Reshaping a minibinder against an Actinomyces nuclease family protein

This site on a bifunctional nuclease family protein from Actinomyces poses a mixed chemical problem. Its strands and a helix present hydrophobic side chains, bordered by acidic loop residues and arginines. A binder has to cover the nonpolar surface while leaving the polar groups either paired or in water. Here, substitutions are tried in a helical minibinder of 69 residues, and each variant is compared with the parent sequence, meaning the best design so far. Every structure, gain, loss and tie is computed rather than measured.

Target sequence: MHGMSLMGVRASQEGGGLVAILVEEDGPRMVAVPVSARDALTLSSGEGTASSTWSALLTSTLHAVGAQLRGLVLDVDADGALSTGVRVVAADGGEHLVPCCPAEALILAYERRARLRASSALLRLRAVDLTGETVQEQVARLRSALDAGPGGLGP

Starting binder: NDDDDETRKKRLKRYIAKAYMSMAEYMKENNIDPSEFEKAYIAAMNGDEDDIKEFIILYVELLFQMASQ

The two are predicted to dock like this:
């Protein structure tokens, strides 16, 4: 697992979607995560008072049952698509990975200061290596990621 | 040492120097004006971690523009 930092949210292209930019804390790799306009506003606001009520409710509910939010995981599924989950430790010490959408994971990481980590498999398959690949290879990886997400780019 | 702030900053500057060289070569081959990109690079190499982050953001924005065309 590799620590990841949210660097910001950017527009991918005219008519396309928005992406959150994640950079490996100790390495030269980045991942683009598709997000909705609503989620992008949340991630860009930077204010705790502007935080979503669902993340606060989730945290309060976990606390009420003696569970803890341990962190967020970005991984890939069997088809190589981005998968995300919330790591929760139950009151009995049991660990659970609860599936969620990528935007939910990013919002929890941002608002609840939860540790955001990526699997080695995700970084191998989806990350852009800013030092080990040519610019053409980096562009090709991003085009593949953007074609799988919202707002196709077409010729 | 990954935990030392100065060592981490030197490692990051080494990474962005490699990234800069590759992108600058690409810009030359494709007749793209590198002036603003070069300014951000110089700021990052002479600056702190925030300046390095700004360079990385600009680099990624250029990649998105190229991937969208």
């Amino acid at each position: 697992m590799h620590g990841m930092s949210l660097m910001g949210v950017r527009a991918s292209q005219e008519g396309g979607g928005l992406v959150a930019i994640l950079v490996e804390e100790d390495g030269p790799r980045m991942v683009a995560v598709p997000v909705s306009a609503r989620d992008a506003l949340t991630l860009s606001s930077g204010e705790g008072t502007a935080s979503s009520t669902w993340s606060a409710l989730l945290t309060s509910t976990l606390h009420a049952v003696g569970a803890q939010l341990r962190g967020l995981v970005l991984d890939v599924d069997a088809d190589g698509a981005l998968s995300t989950g919330v790591r929760v430790v139950a009151a009995d010490g049991g660990e659970h990975l609860v599936p969620c959408c990528p935007a939910e994971a990013l919002i929890l990481a941002y608002e609840r200061r939860a540790r955001l980590r990526a699997s080695s498999a995700l970084l191998r398959l989806r990350a852009v290596d800013l030092t080990g690949e040519t610019v053409q290879e980096q562009v090709a990886r991003l085009r593949s990621a953007l074609d799988a997400g919202p707002g196709g780019l077409g010729p | 040492n990954d935990d030392d702030d100065e060592t981490r900053k030197k490692r990051l500057k080494r990474y962005i120097a490699k990234a800069y060289m590759s992108m600058a070569e690409y810009m030359k081959e494709n007749n793209i004006d590198p002036s603003e990109f070069e300014k951000a690079y110089i700021a990052a190499m002479n600056g702190d971690e925030d300046d390095i982050k700004e360079f990385i953001i600009l680099y990624v924005e250029l990649l998105f523009q190229m991937a969208s065309q």

The binder starts with two helices against the target. On helix 1, Tyr15 lies against target Gly27, Pro28 and Thr131. On helix 3, Ile56, Val60 and Phe64 cover hydrophobic target residues, Tyr59 hydrogen-bonds to target Gln138, and Glu61 pairs with target Arg10.

With Leu12→Trp + Lys53→Arg + Glu61→Asp in the binder, computed binding goes up. Leu12 has no steady contact, whereas the larger tryptophan reaches target Val23, Gly27 and Pro28 and hydrogen-bonds to the backbone of Glu25. The other substitutions preserve their charges and their target partners, Met7 and Arg10 respectively. Tryptophan offers a plausible explanation, although it is not tested alone. All three substitutions enter the parent sequence.

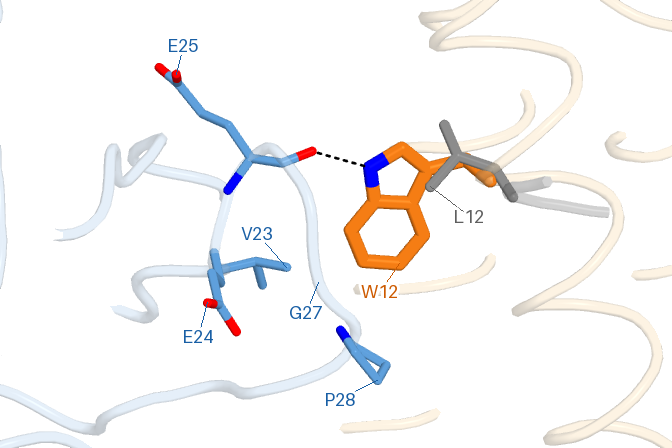
Leu12→Trp, with the old side chain in gray, the new one in orange and target residues, including Val23, Glu25, Gly27 and Pro28, in blue. These views use one predicted model apiece and draw its polar contacts as dashes; the description keeps to bonds found in a majority of the models.

The variant Tyr15→Phe + Lys18→Gln + Met23→Asp ranks far lower. In the parent sequence, Tyr15 hydrogen-bonds to the backbone of target Asp26, Lys18 touches target Thr131, and Met23 meets target Val135. The variant cannot be placed reliably on the target, so its contacts are unknown. Removing a hydroxyl and putting a charge beside a valine could both be costly.

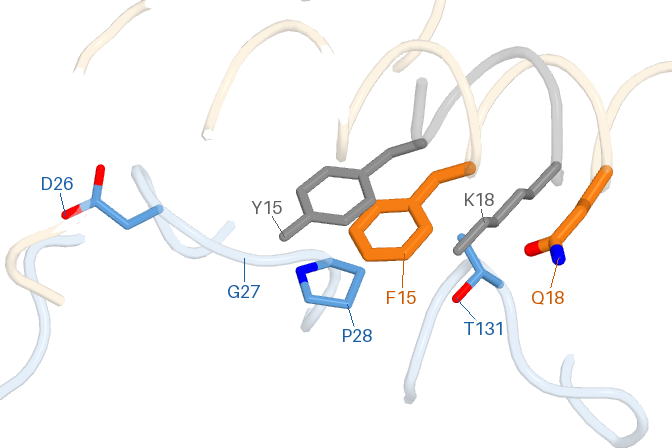
Tyr15→Phe and Lys18→Gln near target Asp26, Gly27, Pro28 and Thr131.

Gln65→Ala + Ala67→Leu makes the modelled interaction stronger. Binder position 65 has no steady contact in either form. Leu67 keeps alanine's packing against target Leu142 and Arg143 and its backbone hydrogen bond to Arg143, while some neighboring contacts disappear. Leucine may fill the space more fully, and alanine at 65 may favor the helix, but the contacts do not settle the cause. Both substitutions are carried forward.

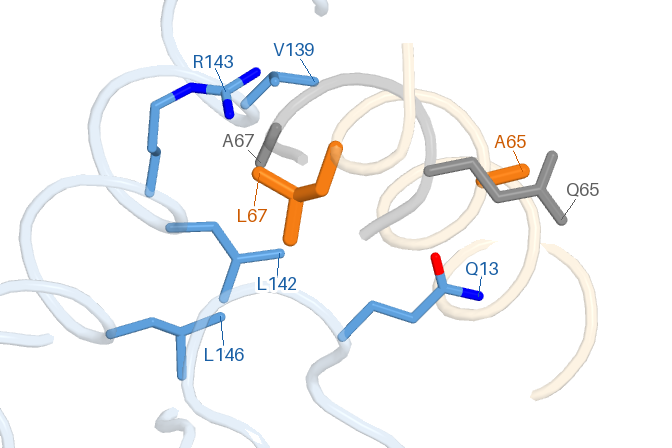
Ala67→Leu and Gln65→Ala, with target Val139, Leu142, Arg143 and Leu146.

After Tyr15→Phe + Ile56→Leu + Leu63→Phe, computed binding goes down sharply. In the parent sequence, Ile56 rests on target Met7 and Val23, while Leu63 only grazes a cluster that includes target Met30, Leu130 and Leu142. A rigid ring might crowd that space, but no dependable arrangement of the complex emerges to check this. Both variants carrying Phe15 have this problem, which casts suspicion on it without isolating it.

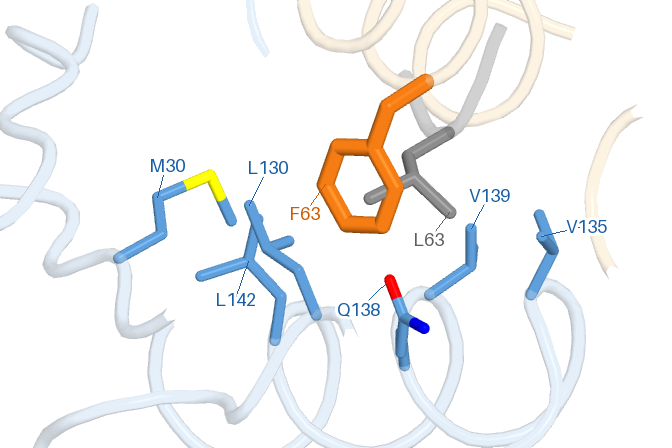
Leu63→Phe among target Met30, Leu130, Val135, Gln138 and Leu142.

Arg8→Phe + Ile56→Leu + Phe64→Tyr gives a poorer predicted binder. Phe8 trades a salt bridge with target Asp26 for packing against target Val23 and Glu25. Leu56 loses target Val23, and Tyr64 leaves target Ile21 while reaching Ser12 and Ala32. The binder's Trp12 also loses its hydrogen bond, suggesting that substitutions can unsettle residues that are themselves unchanged.

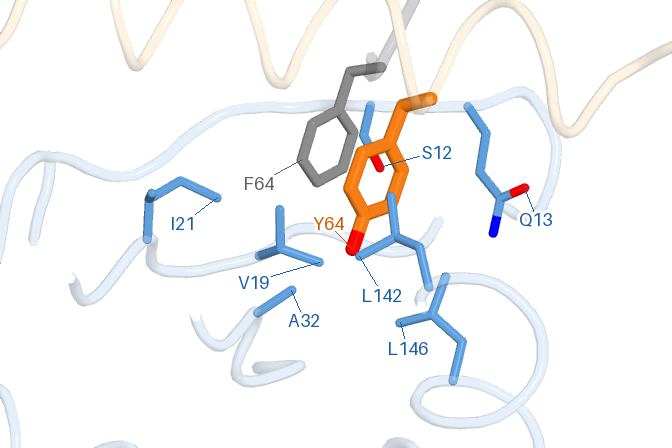
Phe64→Tyr with target Ser12, Val19, Ile21, Ala32, Leu142 and Leu146.

With Lys18→Arg + Met23→Glu + Phe64→Leu, the modelled interface deteriorates. Arg18 adds a hydrogen bond to the backbone of target Thr131, but Glu23 puts a carboxylate by the target's nonpolar Val135. The smaller Leu64 keeps target Val19 and Leu142 and picks up Arg10, while losing Ile21 and Leu146. Poorer hydrophobic coverage may outweigh the added bond.

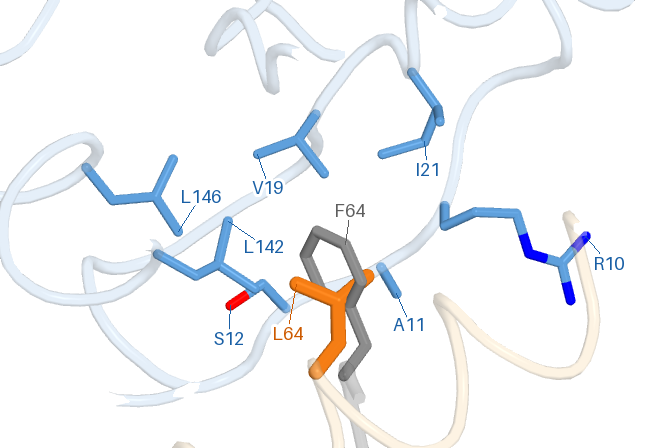
Phe64→Leu beside target Arg10, Val19, Ile21, Leu142 and Leu146.

The combination Tyr26→Leu + Asp61→Thr + Leu67→Val ranks lower. Leu26 keeps target Val135 but no longer reaches Gln136, and neutral Thr61 cannot form the salt bridge with target Arg10. Val67 retains leucine's contacts, although branching close to the backbone generally suits a helix less well. Any of these could contribute.

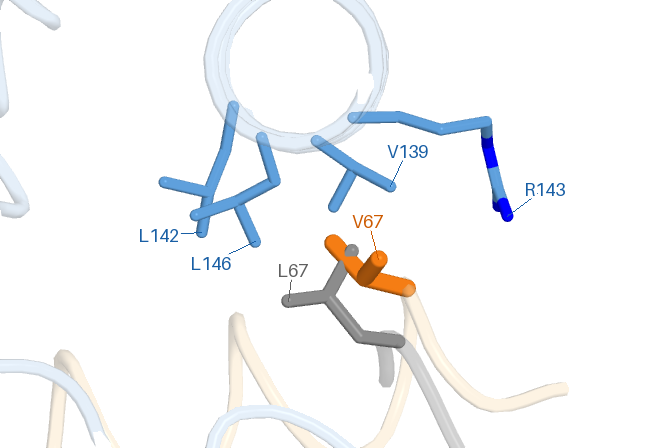
Leu67→Val facing target Val139, Leu142, Arg143 and Leu146.

Arg8→Ala + Phe64→Met leaves computed binding about the same, and the parent sequence stays. Ala8 gives up the salt bridge with target Asp26. Long, flexible Met64 still spans target Val19, Leu142 and Leu146, exchanging Ile21 for Ser12. Neither that salt bridge nor the contact between position 64 and target Ile21 appears essential, although opposing effects could be cancelling.

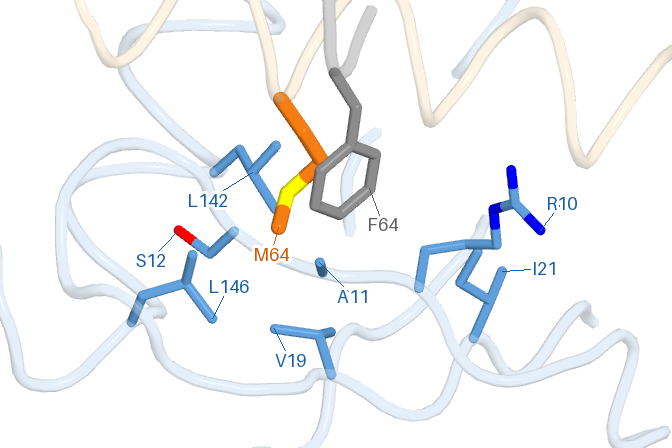
Phe64→Met among target Ser12, Val19, Ile21, Leu142 and Leu146.

For Trp12→Met + Tyr59→Phe, the modelled interaction gets weaker. Met12 touches target Asp26 but lacks tryptophan's hydrogen bond and its broad contact with target Val23, Gly27 and Pro28. Phe59 still lies against target Leu130 and Gln138, but has no hydroxyl to bond with the glutamine. Both positions thus lose a side chain that combines packing with hydrogen bonding, a likely source of the decline.

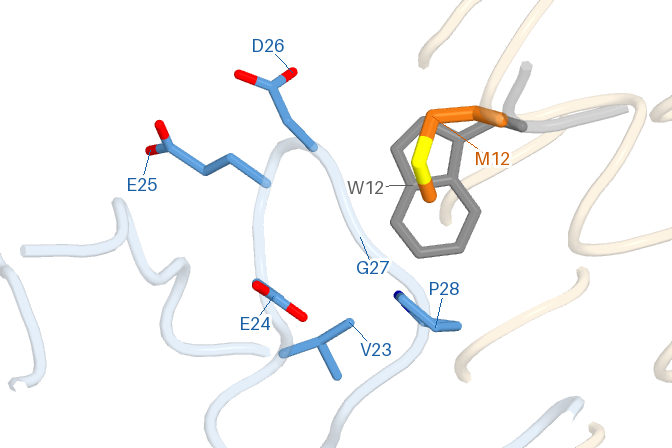
Trp12→Met along the target stretch from Val23 to Pro28.

The Arg53→Gln + Ile56→Tyr variant is a poorer predicted binder. Gln53 stays against target Met7 but loses the hydrogen bond that Arg53 now makes to the backbone of target Leu6. Tyr56 gains target Leu130, yet the binder's Trp12 loses its hold on target Glu25, Gly27 and Pro28. The bulky ring may be displacing the tryptophan.

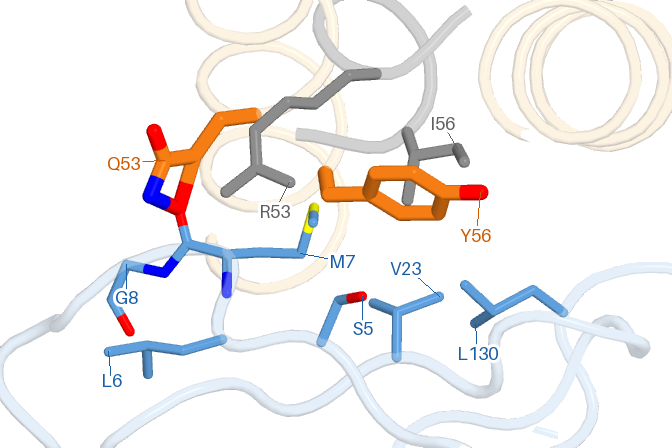
Ile56→Tyr and Arg53→Gln near target Leu6, Met7, Val23 and Leu130.

With Arg53→Glu + Ile56→Ala + Leu67→Tyr, the modelled interface deteriorates markedly. Tyr67 adds packing against target Leu146 and a hydrogen bond to Asp147. However, Glu53 reverses a charge and loses the bond to target Leu6, while Ala56 loses target Val23 and scarcely reaches Met7. Extra contacts on the target's helix apparently do not make up for those lost on its strands.

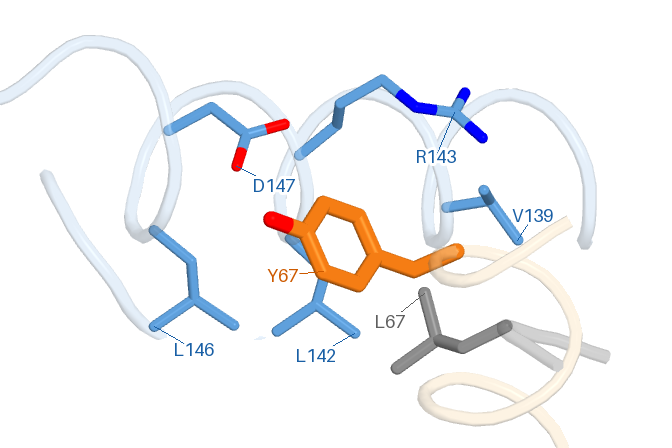
Leu67→Tyr with target Leu142, Arg143, Leu146 and Asp147.

Ser22→Lys + Ile56→Val + Phe64→Ala sends computed binding far down. Lys22 reaches the target loop from Thr131 to Glu133, but the shorter Val56 loses target Val23. Ala64 only brushes target Leu142, abandoning Val19, Ile21 and Leu146. Shrinking both hydrophobic side chains probably leaves the interface poorly filled.

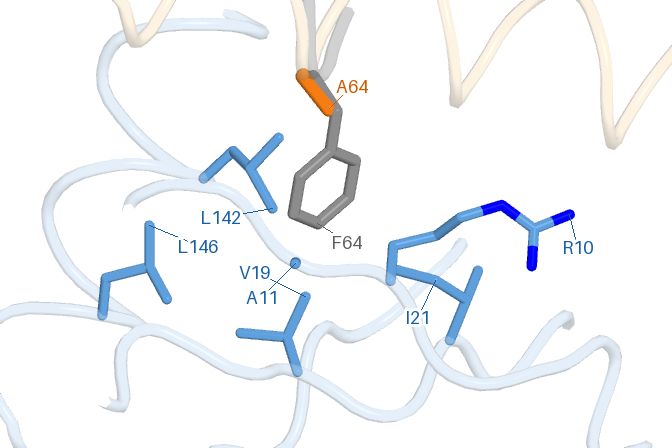
Phe64→Ala opposite target Val19, Ile21, Leu142 and Leu146.

The pair Arg53→Val + Tyr59→Ser ranks lower. Val53 loses the bond to target Leu6 and most of its contact with Met7, and Ser59 is too short to hold target Leu130 or Gln138. A new hydrogen bond from binder Ser22 to the backbone of target Gly132 seems insufficient compensation.

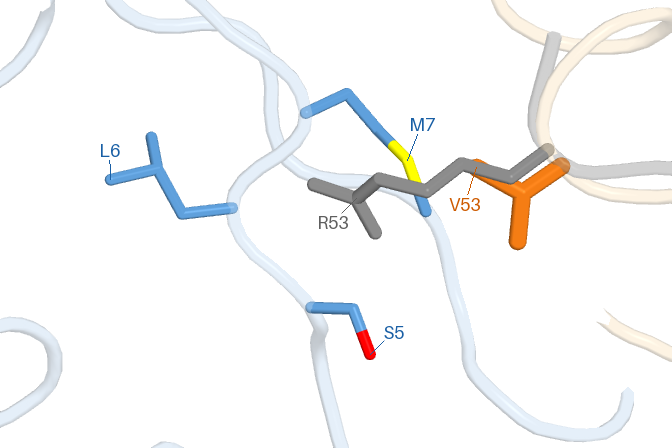
Arg53→Val beside target Ser5, Leu6 and Met7.

Asp5→Thr + Glu25→Lys + Ser68→Ala yields a better predicted binder. None of the new residues steadily touches the target, and of the old ones only Ser68 grazes it, at Gln13. Elsewhere, binder Tyr59 gains a hydrogen bond to the backbone of target Leu130. Direct contacts explain little here, though a less negative binder may suit the target's acidic loops. All three substitutions join the parent sequence.

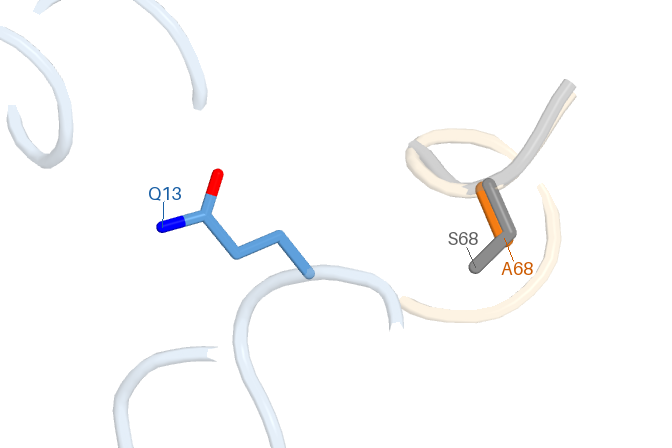
Ser68→Ala near target Gln13.

With Tyr20→Ile + Ser22→Lys + Tyr59→Phe, the modelled interaction gets much weaker. Binder position 20 has no steady contact before or after, and Lys22 gains a hydrogen bond to the backbone of target Glu133. Phe59 preserves the ring's packing but loses the bonds to both target Leu130 and Gln138. That is the clearest loss, although Ile20 might also affect the binder's own fold.

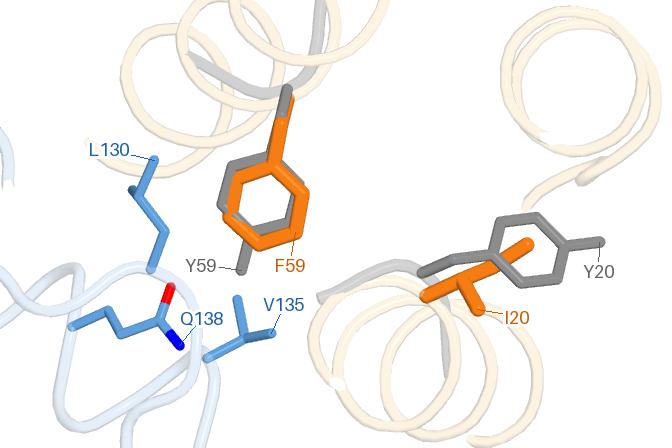
Tyr59→Phe and Tyr20→Ile, with target Leu130, Val135 and Gln138.

Ala44→Leu + Tyr59→Phe ranks far lower than the parent sequence. Position 44, on the binder's helix 2, makes no steady target contact with either side chain. Phe59 again forfeits the hydrogen bonds to target Leu130 and Gln138. The recurring pattern points to the tyrosine hydroxyl, even though its removal always comes with another substitution.

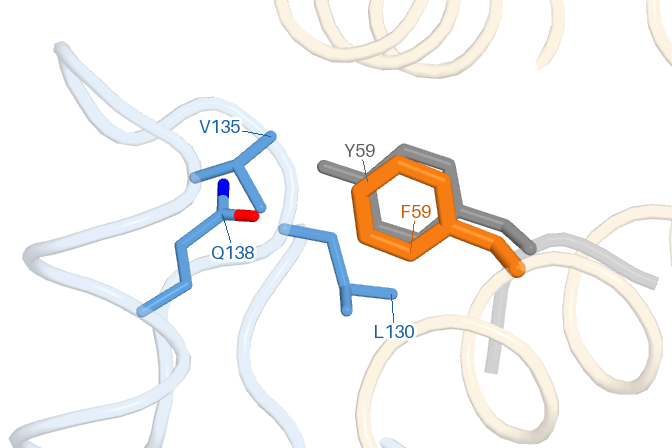
Tyr59→Phe against target Leu130, Val135 and Gln138.

The best design overall carries Asp5→Thr + Leu12→Trp + Glu25→Lys + Lys53→Arg + Glu61→Asp + Gln65→Ala + Ala67→Leu + Ser68→Ala. It ranks far higher than the starting binder, and its interface is predicted with confidence.

Final binder: NDDDTETRKKRWKRYIAKAYMSMAKYMKENNIDPSEFEKAYIAAMNGDEDDIREFIILYVDLLFAMLAQ

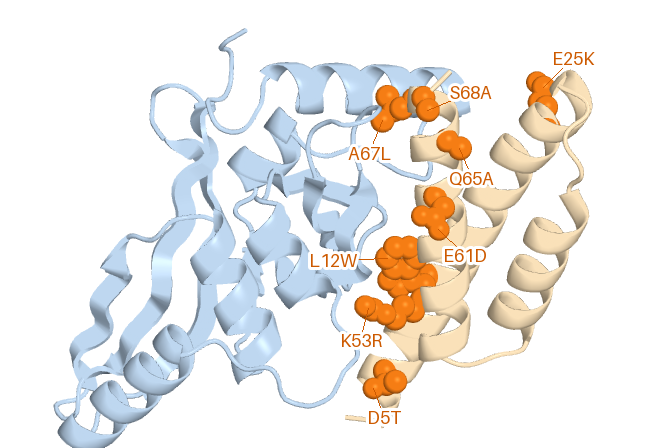
The final complex, with the target in pale blue, the binder in pale orange and side chains that differ from the start as orange spheres.

The predictions favor a binder whose helix 3 fills the target's hydrophobic surface. That means isoleucine at 56 against target Met7 and Val23, valine at 60 against target Ile21 and Met30, and leucine at 67 against target Val139, Leu142 and Arg143. Binder position 64 suits a large nonpolar side chain, phenylalanine or possibly methionine, bridging target Val19 and Leu142.

Around this core, they favor side chains that both pack and hydrogen-bond: Trp12 at the target's Glu25 to Pro28 loop, Arg53 at target Leu6 and Met7, and Tyr59 at target Leu130 and Gln138. The higher-ranking designs also keep Tyr15, Met23 beside target Val135, and an acidic residue at 61 facing target Arg10. Because the substitutions come in groups, these preferences remain inferences. The predictions argue against removing the hydroxyl at binder position 15 or 59, reshaping 56, cutting 64 down to alanine or placing an acid at 23, even when new contacts appear elsewhere.